# Editing an antibody Fv against competence protein TfoX

The target is competence protein TfoX from an Acidobacteriota bacterium, possibly a single domain of it.

Target sequence: MASNEKLESLPNVGRVIAAKLRKIGIGSVSQFRERDPYEVFEQMRAEVDPDLCRCALASIVGAHYGVKWHKITAESAREYERRHPGFVWGKC

Starting Fv, numbered sequentially along each chain: VH: QVQLVESGGGLVQPGRSLRLSCAASGFISSGYIMHWVRQVPGKGLEWVSGIPGGTSHKVYADFVKGRFTIARDNAKNSLFLQMNSLRAEDTALYYCAKLVEYYQNEDEYFSVWGQGTTVTVSS VL: AIQMTQSPSSLSASVGDRVTITCRTSQTNSVDANWYQQKPGKAPKLLIYDDTKLQSGVPSRFSGSGYGTDFTLTISSLQPEDFATYFCQQRHLKYVAFGQGTKVEIK

The two are predicted to dock like this:
């Protein structure tokens, strides 16, 4: 059956992203899914890695909704831009 | 044994309320997005609402228009649907479901459906 | 919101026939499609997930494919136990949609 509370069980979340989530106090699937994924990404950029790009955003949003990141890159990027007028994406 | 069991359905008059419950067993539902899906007998499936493992991001189909509220109690491994201002068109069999989510380990894919609880809204 | 258009709404076929059911999504940057079988009085049963992947215990005569916004379920050689209604289903971020269903009747 599916895994339970380990962050690496989340879609799109490997060892690198999981470590960054732990650095902002998110250590479990339940803690992660309680949060708005756009706010989580913003906090990760602010507190851990300012170079996180739209693919990393799509990974976080996809983990929240249980979808593959590459399927939602454009839509998640548009929503983040709507929340942050004037924001400019870096390179992946 | 993985199971979802719905309850709380019944016959009610238009404008009244019902609260549906869903008990999960054999898996910990808090790690998954949980859903309500309804079906008029002999008709198609219609998604009603979803709630991620946390409790803050509730999502509803457009037809709900503020009348229904999804909730979950992770400590009791349970899901709820509060249905207010019921209408005749809400008459259906209501399923609690865990739908397929993407996972890195493909062996972890699964879906779980209950047998449903019937809601009849009739004057 | 996602709109999924499934066709045909019903069909009759003989045992051994190849059956194809199609589903088209309104979402241009689609997520993967899933397919369910439902028999009268029973909850839906997952057949295909992630466009093409066969769920454990499902016979190999079932297959799925997807291209652009079009998704297909194929039954390569229809069997008597395949009498059922079939639904496509898609999730796009927070929203879920089902196709209208295809009722398969055995001649």
């Amino acid at each position: 059956m599916a895994s339970n509370e380990k962050l690496e069980s989340l879609p799109n979340v490997g060892r690198v992203i999981a470590a960054k989530l732990r650095k902002i106090g998110i250590g479990s699937v339940s803690q992660f899914r309680e949060r708005d994924p756009y706010e989580v990404f913003e906090q990760m950029r602010a507190e851990v890695d300012p170079d996180l790009c739209r693919c990393a955003l799509a990974s976080i949003v996809g983990a929240h909704y249980g979808v593959k990141w590459h399927k939602i890159t454009a839509e998640s990027a548009r929503e983040y831009e709507r929340r942050h007028p004037g924001f400019v994406w870096g390179k992946c | 044994q993985v199971q979802l069991v719905e309850s709380g359905g019944g016959l009610v008059q238009p404008g009244r309320s019902l609260r549906l419950s869903c008990a999960a067993s054999g898996f910990i539902s808090s790690g998954y997005i949980m859903h309500w899906v309804r079906q008029v007998p002999g008709k198609g499936l219609e998604w009603v609402s979803g709630i991620p493992g946390g409790t803050s991001h509730k999502v509803y189909a457009d037809f709900v228009k503020g009348r229904f509220t999804i909730a979950r109690d992770n400590a009791k491994n349970s899901l709820f649907l509060q249905m207010n201002s019921l209408r005749a068109e809400d008459t259906a069999l209501y399923y609690c479901a865990k739908l397929v989510e993407y996972y890195q380990n493909e062996d972890e894919y699964f879906s779980v459906w209950g047998q449903g609880t019937t809601v009849t809204v009739s004057s | 919101a996602i709109q999924m258009t499934q066709s045909p709404s019903s069909l009759s076929a003989s045992v051994g026939d190849r059956v194809t059911i199609t589903c088209r999504t309104s979402q241009t940057n689609s997520v993967d499609a899933n397919w369910y079988q439902q028999k009268p009085g029973k909850a839906p049963k997952l057949l295909i997930y992630d466009d093409t992947k066969l769920q454990s215990g499902v016979p190999s005569r079932f297959s799925g494919s997807g291209y652009g916004t079009d998704f297909t379920l194929t039954i390569s050689s229809l069997q008597p136990e395949d009498f059922a209604t079939y639904f496509c289903q898609q999730r796009h971020l927070k929203y879920v949609a089902f196709g209208q269903g295809t009722k398969v009747e055995i001649k």

All structures and effects described here are computed predictions, and none has been measured in a laboratory.

## VH Thr55Gly/Gln104Pro

In the starting Fv, VH Thr55 grazes target Glu34, while VH Gln104 hydrogen-bonds to the target backbone at Leu10 and Val13. Changing them to glycine and proline is predicted to diminish binding. No reliable pose emerges, plausibly because proline lacks hydrogen-bond donors and constrains CDR-H3.

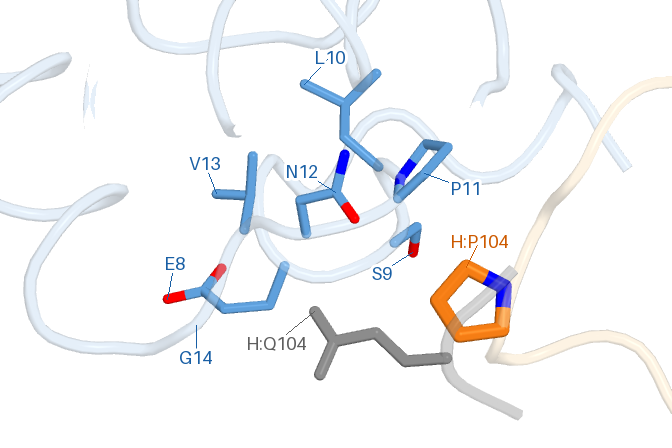
VH Gln104Pro near target Leu10 and Val13, with the old side chain gray, the new one orange and target residues blue. Each close-up shows one of several predicted models, with close polar atoms joined by dashes; the text goes by what most predictions agree on, which may be fewer bonds.

## VH Thr55Gly/Tyr102Asp

The same glycine now accompanies aspartate in place of VH Tyr102, which rests against target Pro11, Val67 and Lys68 and shares a backbone hydrogen bond with Gly66. This pair is expected to hurt. Its placement is uncertain, but a short, charged side chain probably covers that largely nonpolar patch poorly.

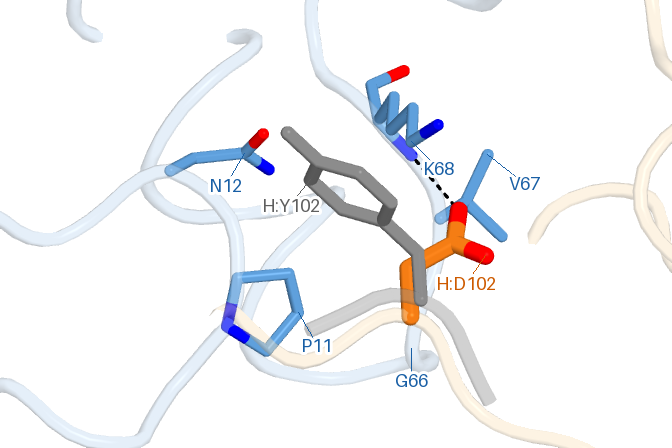
VH Tyr102Asp beside target Pro11, Gly66, Val67 and Lys68.

## VH Gly31Asp/Tyr102Arg

Here arginine replaces the Tyr102 ring, and aspartate replaces VH Gly31, whose backbone hydrogen-bonds to target Arg33. Predicted binding diminishes, and no dependable pose results. Arginine may be repelled by target Lys68, although the loss of glycine could also matter.

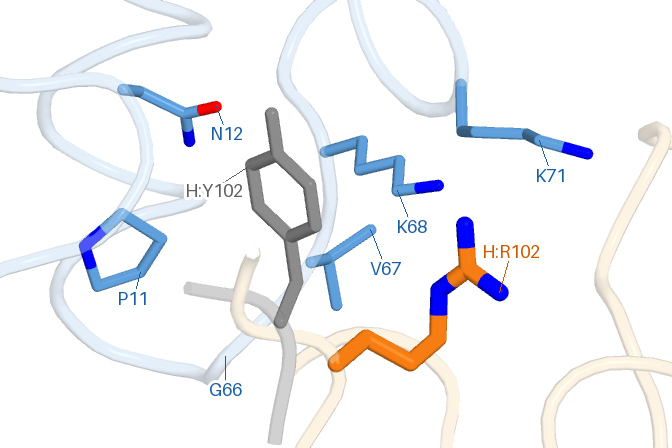
VH Tyr102Arg beside target Pro11, Val67, Lys68 and Lys71.

## VH Ile33Thr/Gly54Glu

VH Ile33 lies against target Tyr65, and VH Gly54 brushes target Arg33 and Glu34. Substituting threonine and glutamate is expected to hurt, so the starting Fv remains the parent sequence. Without a trustworthy pose, lost nonpolar packing and repulsion from Glu34 are only possibilities.

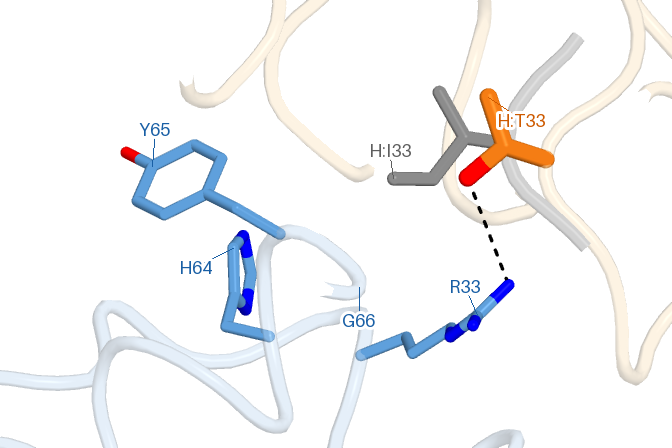
VH Ile33Thr near target Arg33, His64 and Tyr65.

## VH Gly54Ser/Gln104Asn

This variant puts serine at the lightly engaged Gly54 and shortens the VH Gln104 amide that reaches target Leu10 and Val13. It is predicted to boost binding and becomes the parent sequence.

Asn104 keeps both bonds to the target backbone and adds one at Glu8. Ser54 pairs its backbone with that of target Arg33, and VH His57 gains a hydrogen bond to target Asp36. The shorter amide may fit better, but either edit could be responsible.

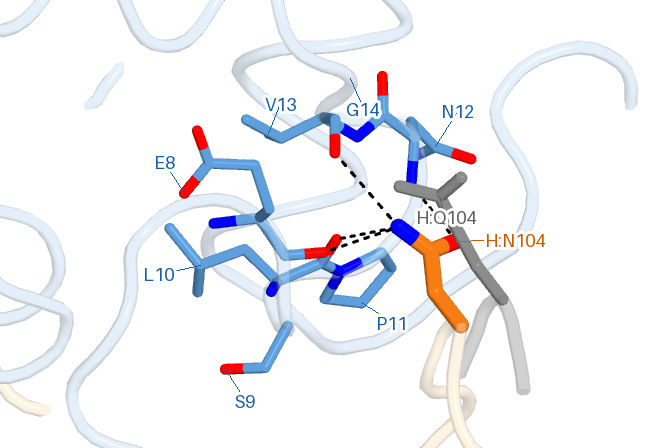
VH Gln104Asn alongside target Glu8, Leu10 and Val13.

## VH Ser30Glu/Ser56Ile/Tyr102Asp

VH Ser30 hydrogen-bonds to the target's own Ser30, VH Ser56 now has no stable partner, and VH Tyr102 covers target Pro11, Val67 and Lys68. Introducing glutamate, isoleucine and aspartate, respectively, is predicted to diminish binding sharply. The complex cannot be modelled with confidence, though trading a ring for a carboxylate is again a suspect.

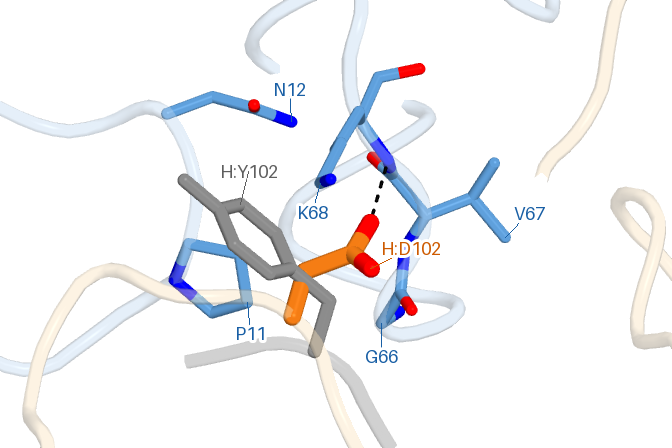
VH Tyr102Asp with target Pro11, Val67 and Lys68.

## VH Gly26Ile and VL Leu93Tyr

Isoleucine replaces VH Gly26, which skims target Met1 and Ala2, and tyrosine replaces VL Leu93, which contacts target Tyr65, Ile72 and Glu75. The combination is expected to help greatly, and both edits are carried forward.

Tyr93 lies against target Val61, Tyr65 and Glu75 and hydrogen-bonds to Tyr38. Elsewhere, VH Thr55 and Asn74 gain hydrogen bonds to target Glu34. Because Ile26 makes no lasting contact, tyrosine's longer reach and hydroxyl offer the likelier explanation, though the edits are not separated.

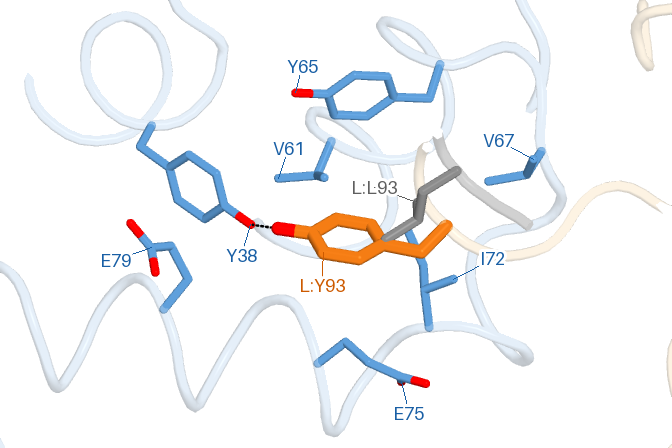
VL Leu93Tyr among target Tyr38, Val61, Tyr65 and Glu75.

## VH Gly53Ala/His57Asn

VH Gly53, in glancing contact with target Arg33 and Glu34, becomes alanine, and VH His57, resting on target Asp36, becomes asparagine. Together they are expected to hurt.

Ala53 presses against Arg33 and Glu34, while Asn57 shifts to target Tyr65. CDR-H1 contacts also rearrange, with Gly31 losing its bond to target Arg33. That disturbance, or leaving Asp36, may outweigh the added packing.

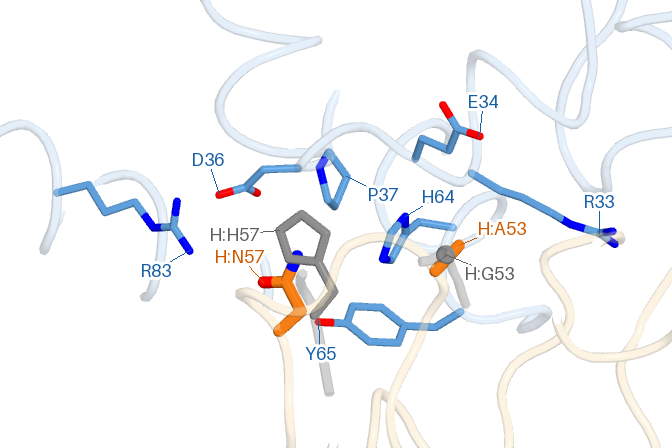
VH Gly53Ala/His57Asn near target Arg33, Glu34, Asp36 and Tyr65.

## VH Asn104Asp/Glu108Leu

VH Asn104 bonds to the target backbone at Glu8, Ser9, Leu10 and Val13, whereas VH Glu108 scarcely reaches target Ser3 and Asn4. With aspartate and leucine in their places, predicted binding diminishes steeply.

Leu108 meets target Ser9, but Asp104 only grazes target Asn12 and Val13. The likely cause is that a carboxylate, though similar to an amide in size, cannot donate hydrogen bonds to backbone carbonyls.

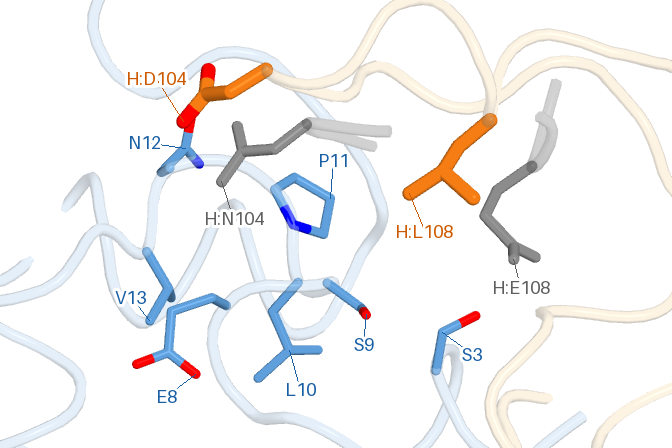
VH Asn104Asp/Glu108Leu beside target Glu8, Ser9, Leu10 and Val13.

## VH Ser30Arg/Glu108Asp and VL Ser30Asn/Tyr93Thr

Both VH edits replace residues in marginal contact near target Asn4. VL Ser30 bonds through its backbone to target Lys71, and VL Tyr93 engages target Tyr38, Val61, Tyr65 and Glu75. The four edits are expected to hurt badly.

The new VH residues stay peripheral, and VL Asn30 keeps its bond. Thr93 touches target Ile72 and hydrogen-bonds to Glu75 but abandons Tyr38, Val61 and Tyr65, which may account for much of the loss.

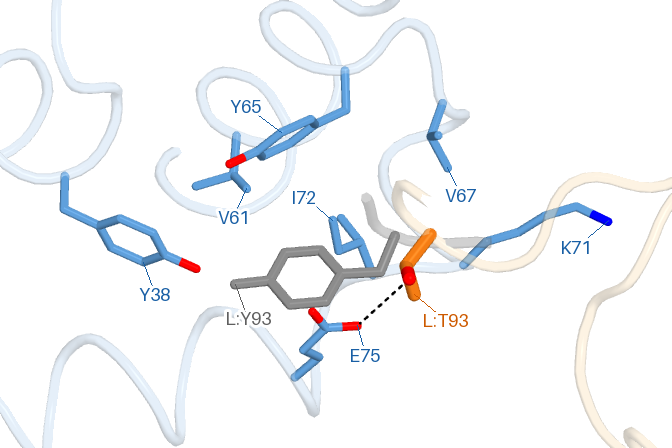
VL Tyr93Thr among target Tyr38, Tyr65, Ile72 and Glu75.

## VH Gly31Ser/Glu101Asp

Serine replaces VH Gly31, whose backbone bonds to target Ser30 and Arg33, and aspartate replaces VH Glu101, the salt-bridge partner of that arginine. These changes are predicted to diminish binding substantially.

Ser31 retains the Arg33 bond and touches target Val29, but Asp101 loses the salt bridge. The charge is unchanged, so the side chain is probably just too short.

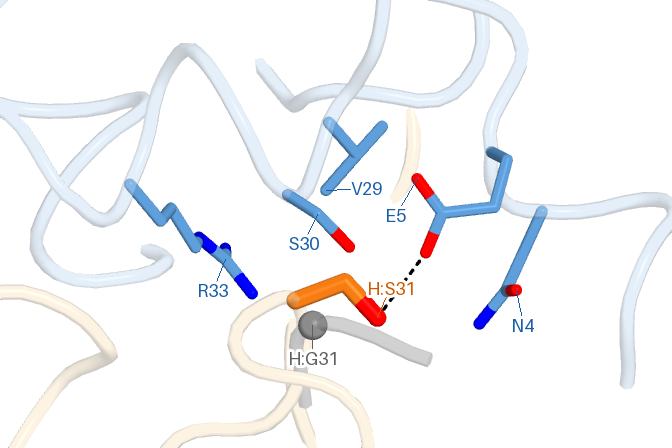
VH Gly31Ser near target Val29, Ser30 and Arg33.

## VH His57Tyr/Tyr102Asp/Phe110Arg and VL Tyr93Leu

In the parent sequence, VH His57 leans on target Asp36, VH Tyr102 covers target Gly66 through Lys68, and VH Phe110 has no persistent contact. VL Tyr93 hydrogen-bonds to target Tyr38. Replacing all four is expected to hurt severely. No credible pose is available to explain why, as with the other variants containing Asp102.

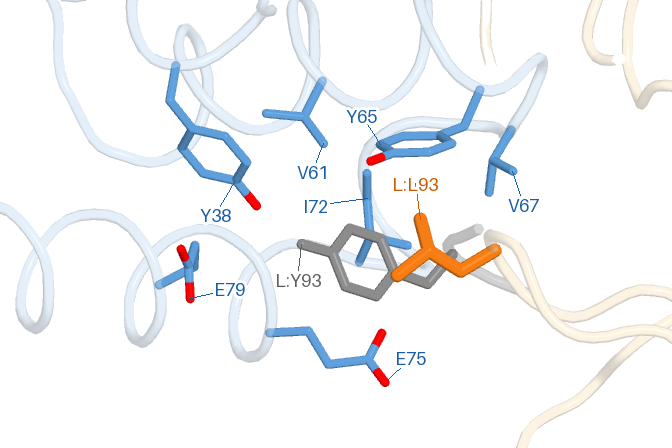
VL Tyr93Leu with target Tyr38, Val61, Tyr65 and Glu75.

## VH Ser54Gly/His57Asn and VL Val31Asp/Tyr93Leu

VH Ser54 hydrogen-bonds to target Glu34, and VH His57 contacts target Asp36. VL Val31 brushes target Lys71, while VL Tyr93 reaches target Tyr38. This set of edits is predicted to diminish binding.

Asp31 gains a salt bridge to Lys71, Asn57 bonds to target His64 and Tyr65, and Gly54 pairs with the backbone of target Arg33. However, VH positions 54 and 55 lose their Glu34 bonds and Leu93 loses Tyr38, apparently at greater cost.

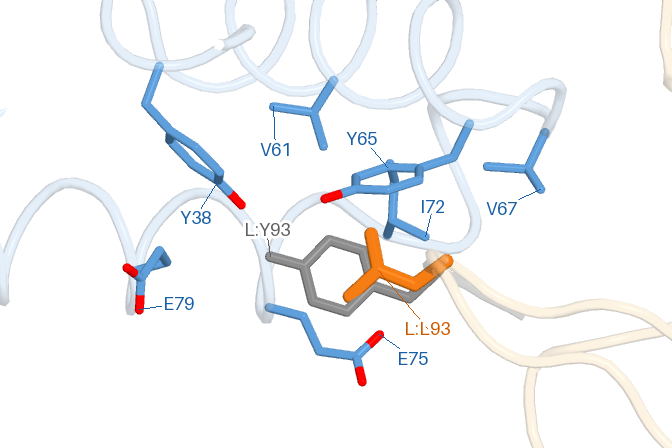
VL Tyr93Leu near target Tyr38, Tyr65 and Ile72.

## VH Tyr102Leu/Phe110Tyr and VL Tyr93Leu/Lys94Val

VH Tyr102 lies along target Gly66 through Lys68, and VH Phe110 lacks a regular partner. VL Tyr93 and Lys94 both touch target Tyr65. The four replacements are expected to help, and all enter the parent sequence.

Leu102 preserves the Gly66 backbone bond and extends its packing to target Pro11, suggesting that this patch needs nonpolar bulk more than a ring. Leu93 and Val94 both rest on Tyr65, to which VH His57 now hydrogen-bonds, while Tyr110 stays unengaged. Losing the bond to target Tyr38 thus appears tolerable in this combination.

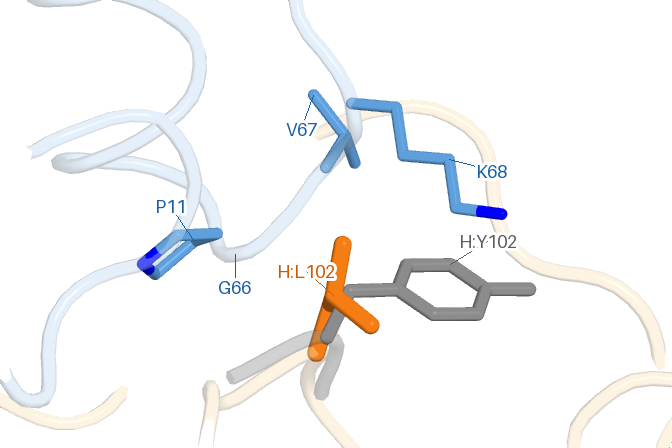
VH Tyr102Leu against target Pro11, Gly66, Val67 and Lys68.

## VH Gly53Ala/Tyr103Trp and VL Ala33Phe

All three edits add bulk. VH Gly53 skims target Arg33 and Glu34, VH Tyr103 sits against target Asn4, Ser9 and Arg33, and VL Ala33 has no stable target contact. The variant is predicted to boost binding and is kept.

Trp103 additionally reaches target Leu10 and Val29, plausibly burying more nonpolar surface. Ala53 settles against Arg33 and Glu34, and VL Asp50 regains a salt bridge to target Lys68. Phe33 stays out of steady contact, so any contribution is probably indirect. Individual effects remain unresolved.

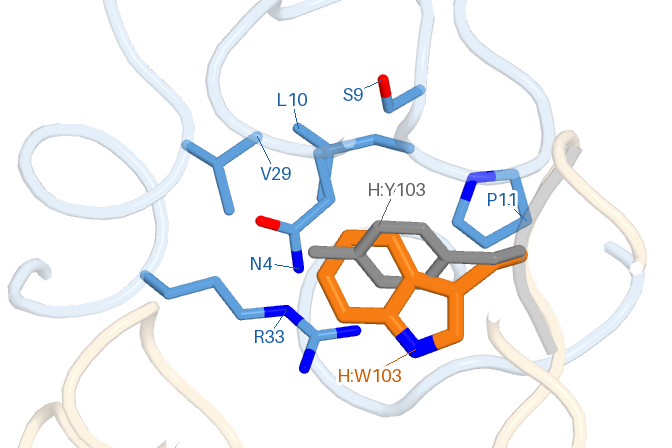
VH Tyr103Trp among target Asn4, Ser9, Leu10, Val29 and Arg33.

## What the predictions favor

This last variant is the best overall, with a confidently modelled interface and far better predicted binding than the start. It carries VH Gly26Ile/Gly53Ala/Gly54Ser/Tyr102Leu/Tyr103Trp/Gln104Asn/Phe110Tyr and VL Ala33Phe/Lys94Val.

Final sequence: VH: QVQLVESGGGLVQPGRSLRLSCAASIFISSGYIMHWVRQVPGKGLEWVSGIPASTSHKVYADFVKGRFTIARDNAKNSLFLQMNSLRAEDTALYYCAKLVELWNNEDEYYSVWGQGTTVTVSS VL: AIQMTQSPSSLSASVGDRVTITCRTSQTNSVDFNWYQQKPGKAPKLLIYDDTKLQSGVPSRFSGSGYGTDFTLTISSLQPEDFATYFCQQRHLVYVAFGQGTKVEIK

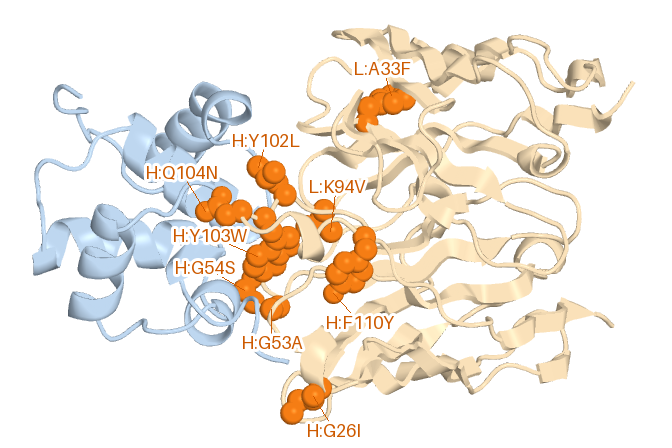
The final complex, with the target pale blue, the binder pale orange and side chains that differ from the start as orange spheres.

Every variant combines edits, so preferences at single positions are inferences. The predictions favor an interface centered on VH 101 to 104. Glutamate at 101 reaches target Arg33, and leucine or tyrosine at 102 covers the patch around target Val67. A large aromatic at 103 extends to target Leu10 and Val29, and an amide at 104 donates hydrogen bonds to the target backbone.

Around this core, they favor small residues at VH 53 and 54 beside target Arg33 and Glu34, with VH Ile33 and leucine or tyrosine at VL 93 against target Tyr65. VH Gly31 and His57 are best retained, and VL Asp50 complements target Lys68 and Lys71. They disfavor charge at VH 102, aspartate at VH 101, aspartate or proline at VH 104, and the small, polar threonine at VL 93.